Target, N-acetylglutamate synthase (possibly a single domain of it): MSIYDGKTFRSASNTANGEVGSETLFHYHQDGNIVWAEYSGGSIVRGTLIAVVTGEDNSLDMRYHHVNVEGELMTGRCKSRPEVLEDGRLRMHETWKWTSGDESEGESIIEQVKKEE

Starting design, a 92-residue minibinder: DNNLNPSENREELRAILAILRQAMQAVREGDRERVIELLEQLAERAGRYEANRKLGQVFKRIAKAVARGTATPEQVMKSLEFTEAAIERRLQ

Computed backbone of the complex, before any changes:
């Protein structure tokens, strides 16, 4: 029932005003309807997110924050919707908004990495 | 000084929007140096007035991504489209 627990995701795309990139890895955890993750890599020194599962499709309503390589503390919100790929991996379609800094919006895709990476 | 009345701000936003659309065209043409030039111009122009300071920060962030090579043209265009929509909402 915990479709996110123990899964690692990598960024596949992001709008140019985002900081998550192809070097960023997310390590997801889940307990019931509560999802959280740690992420780092690329422009991100250390990040965390927490989310709740919203609805039957396992969509996530998410808050995140991280310190970037320039030492800035960035915060935001995100809505994330899963797509199950033909091989069973998850692809997450995300719309996000910074709640710090310039408060701009964007979108991104992260995809589950294969078991070995 | 760094404040605009509503009429002046609408005028300023329309000027910014015109330059933004030139940047979008430069992205379509693959003219990376012109994209950076126009985004830096947008950042400086928006940053002149408090009402548009955050908009200037957005342009600066996108310019950085282009200069560092960390964003594809498609990622840049999407960011510019979000920014265009935000400006258009302020002009309504």
């Amino acid at each position: 029932m915990s479709i996110y627990d123990g899964k690692t995701f990598r960024s596949a795309s992001n709008t140019a005003n985002g900081e998550v990139g192809s070097e960023t890895l997310f390590h997801y955890h889940q307990d019931g309807n509560i999802v959280w993750a740690e992420y780092s890599g690329g422009s991100i020194v250390r990040g965390t997110l927490i989310a709740v599962v919203t609805g039957e499709d396992n969509s996530l309503d998410m808050r995140y924050h991280h310190v970037n390589v320039e030492g800035e503390l960035m915060t935001g919100r995100c809505k994330s919707r899963p797509e199950v790929l033909e091989d069973g991996r998850l692809r997450m379609h995300e719309t996000w908004k910074w709640t710090s800094g310039d408060e701009s919006e964007g979108e991104s895709i992260i995809e589950q990495v294969k078991k070995e990476e | 000084d760094n404040n605009l009345n509503p009429s002046e701000n609408r005028e300023e936003l329309r000027a910014i929007l015109a330059i933004l659309r030139q940047a979008m065209q430069a992205v379509r043409e693959g003219d990376r140096e012109r994209v950076i030039e126009l985004l830096e111009q947008l950042a400086e122009r928006a940053g002149r007035y408090e009402a548009n300071r955050k908009l200037g920060q957005v342009f600066k962030r996108i310019a950085k991504a282009v200069a560092r090579g960390t964003a594809t043209p498609e990622q840049v265009m999407k960011s510019l489209e979000f920014t265009e929509a935000a400006i258009e909402r302020r002009l309504q």

Binder helices 3 and 4 lie against two stretches of target strand and loop. One includes N14, T15, A16, N17 and E19; the other, from D102 to E107, is strongly acidic. All structures and binding outcomes here come from computation, not measurement.

## Design 1: A71I

Would A71I, at a loop alanine resting against target A16, mature affinity? No, it sharply erodes predicted affinity. No reliable binding pose emerges, perhaps because isoleucine is too bulky for this close approach.

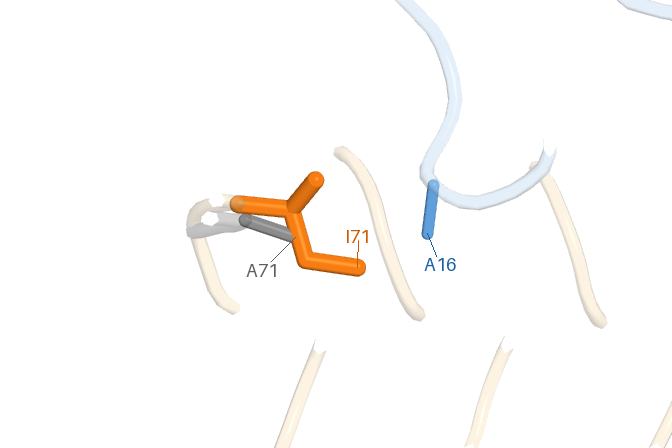
A71I near target A16, overlaid on the earlier pose, with the old side chain gray, the new one orange and target residues blue. Throughout, dashed lines are the polar contacts of just the one model drawn; the text follows the consensus of the predictions, so the two can differ.

## Design 2: R61W+F82N

Binder R61 touches target N17 and forms salt bridges with target E19 and D102, while binder F82 covers target E105, G106 and E107. Is R61W+F82N tolerated? No, much of the predicted affinity is lost. The binder's placement becomes uncertain; losing the charge, the aromatic ring or both could be responsible.

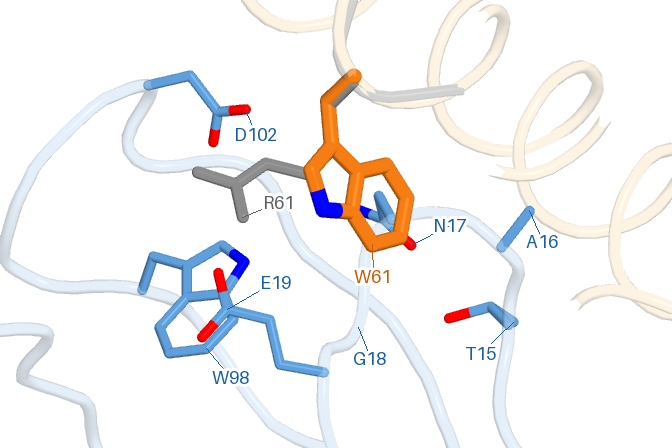
R61W overlaid on the earlier pose, near target N17, E19, W98 and D102.

## Design 3: K64E+V76Y

Binder K64 only grazes target E70, as binder V76 does target A16. Does K64E+V76Y damage binding? It does; modelled binding suffers badly. No dependable pose remains. Glutamate may repel target E70, or tyrosine may crowd target A16.

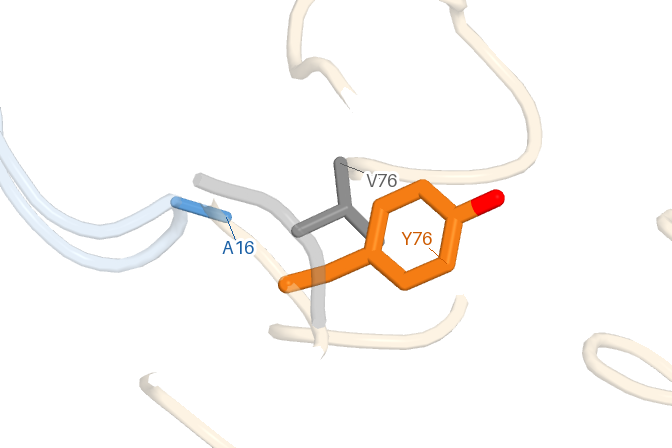
V76Y beside target A16.

## Design 4: V58L

Binder V58 sits against target D102 and S104. Is the V58L variant worse at binding than the best design so far? Yes, it is predicted to be worse, so the starting design stays. Its pose is too uncertain for contacts to explain why.

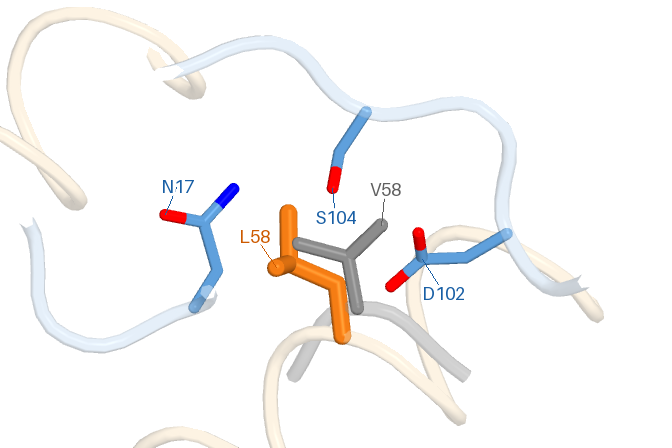
V58L with target N17, D102 and S104.

## Design 5: A86R

Binder A86, in helix 4, makes no consistent target contact. What is A86R likely to do to binding? The prediction is that it enhances it, and the mutation is kept. Arginine hydrogen-bonds to the backbone of target D102; its reach and positive charge probably suit this acidic loop.

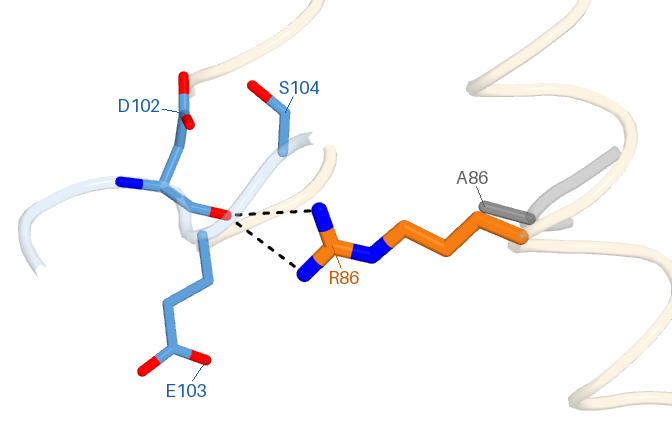
A86R with target D102, E103 and S104.

## Design 6: A23V+V58L

Binder A23, in helix 1, lies outside the interface, while V58 meets target D102 and S104. Would A23V+V58L mature affinity? Yes, predicted affinity rises, and both mutations carry forward. V23 stays off the target, and L58 adds target N17 to valine's contacts. Since V58L alone fared worse earlier, the difference may lie in V23, in having R86, or in both.

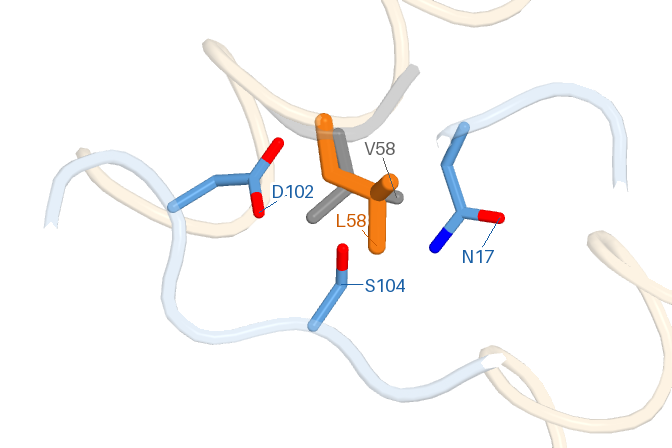
V58L beside target N17, D102 and S104.

## Design 7: R61E

Is R61E, which reverses the charge paired with target E19 and D102, tolerated? No, computed affinity falls steeply. No clear pose is found, plausibly because both target acids repel the glutamate.

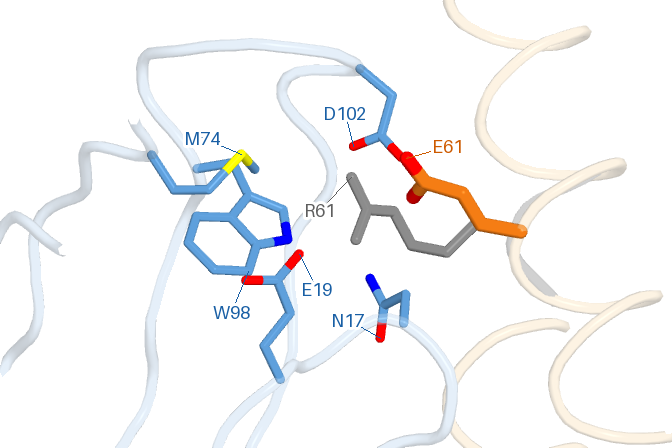
R61E overlaid on the earlier pose, near target N17, E19 and D102.

## Design 8: F82R+R89S

Binder F82 lies across target E105 to E107, and binder R89 forms a salt bridge with target E105. Does F82R+R89S damage binding? It does; predicted binding suffers severely. The complex is no longer well defined. Arginine may be a poor substitute for a flat ring over target G106, though the missing salt bridge could matter as much.

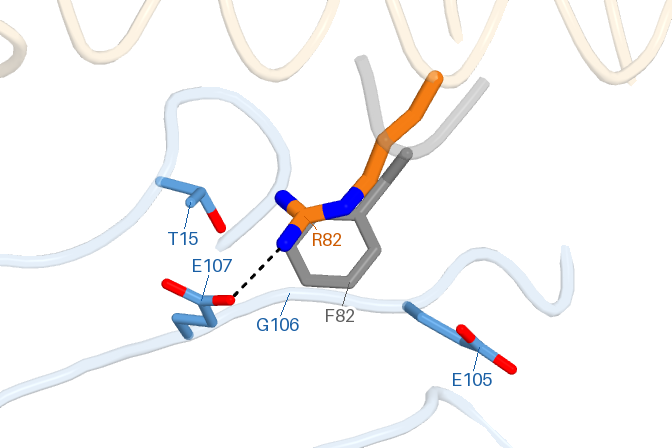
F82R with target T15, E105, G106 and E107.

## Design 9: R86Q

Binder R86 hydrogen-bonds to the backbone of target D102. Is the R86Q variant worse at binding than the best design so far? Yes, it is predicted to be far worse, with no settled pose. Glutamine can also donate hydrogen bonds, which suggests that arginine's charge or length matters.

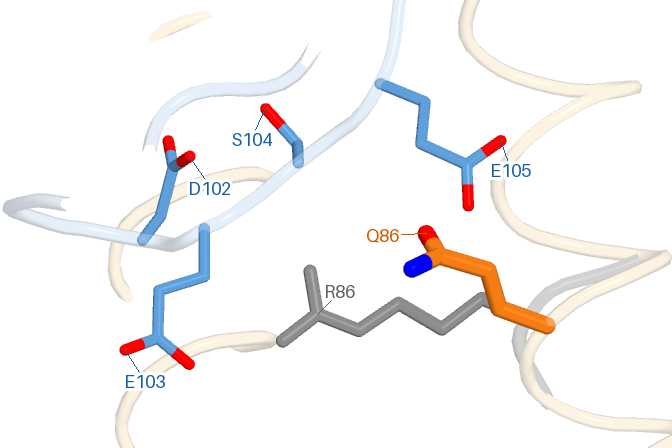
R86Q overlaid on the earlier pose, near target D102 to E105.

## Design 10: V76I

Binder V76 just brushes target A16. What is V76I likely to do to binding? Likely nothing: the prediction is about the same, and valine stays. Isoleucine makes the same glancing contact. A salt bridge between binder R68 and target E70 disappears at no evident cost.

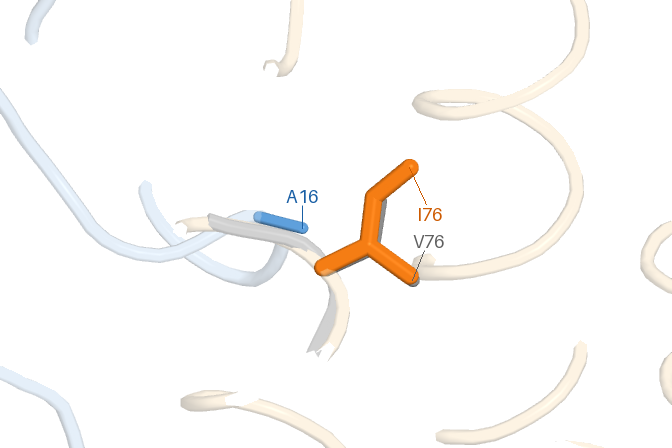
V76I beside target A16.

## Design 11: L58H

Binder L58 nestles against target N17, D102 and S104. Would L58H mature affinity? No, it erodes predicted affinity. Histidine keeps those contacts and adds hydrogen bonds to target D102 and S104, while binder Q75 gains contact with target T15. The new bonds may not repay the cost of stripping water from polar groups.

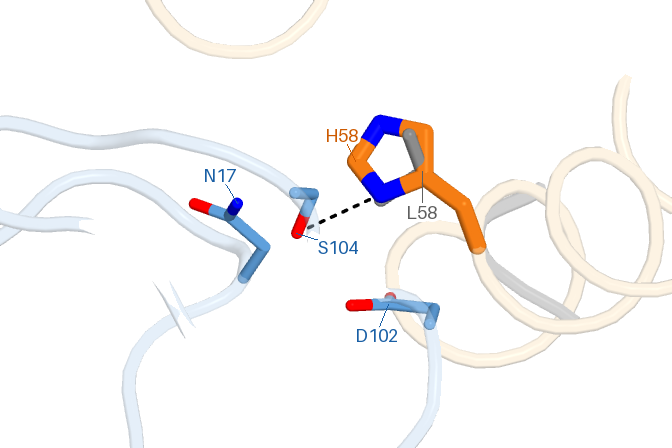
L58H with target N17, D102 and S104.

## Design 12: N3H

Is N3H, in a binder loop position with no lasting target contact, tolerated? Yes, with expected affinity essentially unchanged, though it is not kept. Histidine does not engage the target either, which probably explains the result.

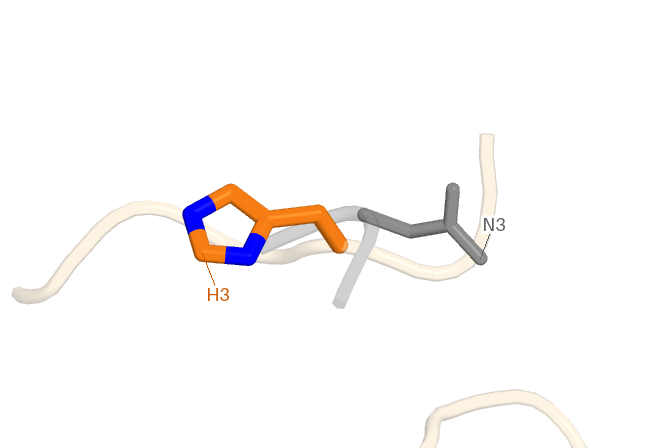
N3H, with no target residue near enough to draw.

## Design 13: R61I+R86E

Binder R61 pairs with target E19 and D102, and binder R86 bonds to the latter's backbone. Does R61I+R86E damage binding? It does; modelled binding suffers greatly. The binder cannot be placed reliably. Removing two positive charges and adding a negative one probably suits this acidic surface poorly, but the effects cannot be separated.

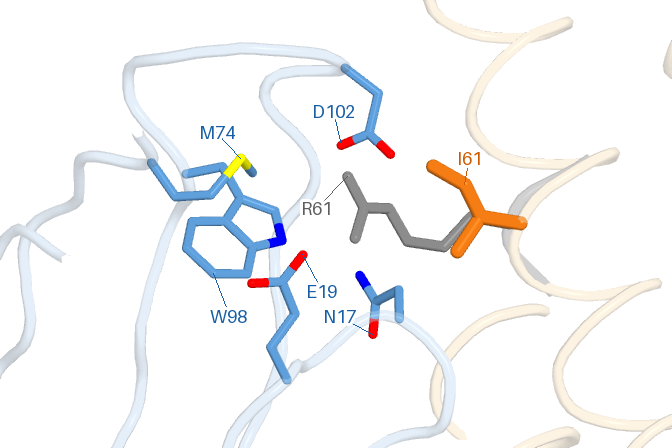
R61I overlaid on the earlier pose, near target N17, E19 and D102.

## Design 14: K54Y+R86T

Binder K54 lies along target D102 and E103, forming a salt bridge with the latter and a hydrogen bond to the backbone of target G101. Binder R86 holds the backbone of target D102. Is K54Y+R86T worse at binding than the best design so far? Yes, far worse by prediction. No convincing pose survives, perhaps because neither replacement brings positive charge to the loop; either could be the cause.

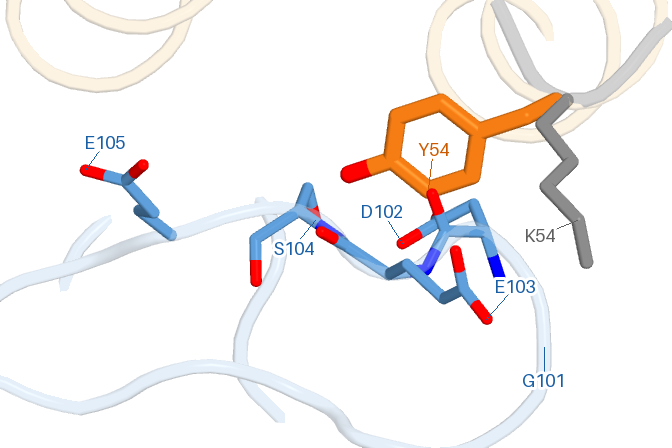
K54Y overlaid on the earlier pose, near target G101 to E105.

## Design 15: K78N

Binder K78 touches target T15 and forms a salt bridge with target E107. What is K78N likely to do to binding? It is expected to diminish it greatly. The pose becomes doubtful, and short, neutral asparagine presumably cannot replace lysine's reach or charge.

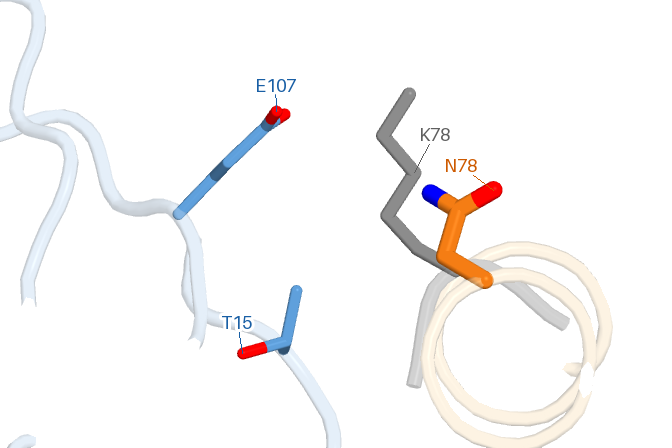
K78N with target T15 and E107.

## Design 16: Q75E

Binder Q75 leans on target N14, hydrogen-bonds to its backbone, and shares a backbone-to-backbone hydrogen bond with target A16. Would Q75E mature affinity? Yes, predicted affinity improves greatly, and the mutation is kept. Glutamate retains these interactions and also touches target S13, while binder S79 loses its hydrogen bonds to target A16 and N17. These contacts do not readily explain so large a gain.

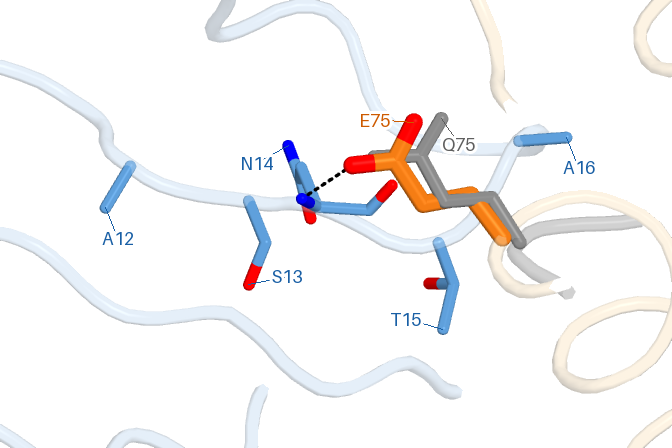
Q75E with target A12 to A16.

## What the predictions favor

The best design overall carries A23V+V58L+Q75E+A86R and is predicted to bind far better than the start, with a confidently modelled interface.

Its sequence: DNNLNPSENREELRAILAILRQVMQAVREGDRERVIELLEQLAERAGRYEANRKLGQLFKRIAKAVARGTATPEEVMKSLEFTEARIERRLQ

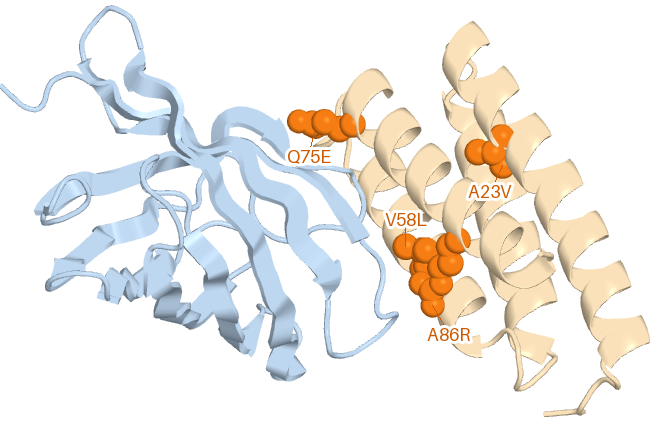
The final complex, with the target pale blue, the binder pale orange and side chains that differ from the start as orange spheres.

The predictions favor long, positive binder side chains facing the target's acids: R61 at target E19 and D102, K78 at target E107, and R86 at the backbone of target D102. Single mutations support each of these. Binder K54 at the acidic loop, R89 at target E105 and the F82 ring over target G106 also look worth keeping, though they were changed only in pairs.

Along target S13 to N17, the predictions favor glutamate over glutamine at binder position 75 and compact residues around target A16: alanine at 71, and valine or isoleucine at 76. Leucine suits binder position 58 better than histidine, though it features in a gain only alongside V23 and R86. They argue against bulk near target A16, against neutralizing or reversing the central positive charges, and against trading the nonpolar contact at 58 for extra hydrogen bonds.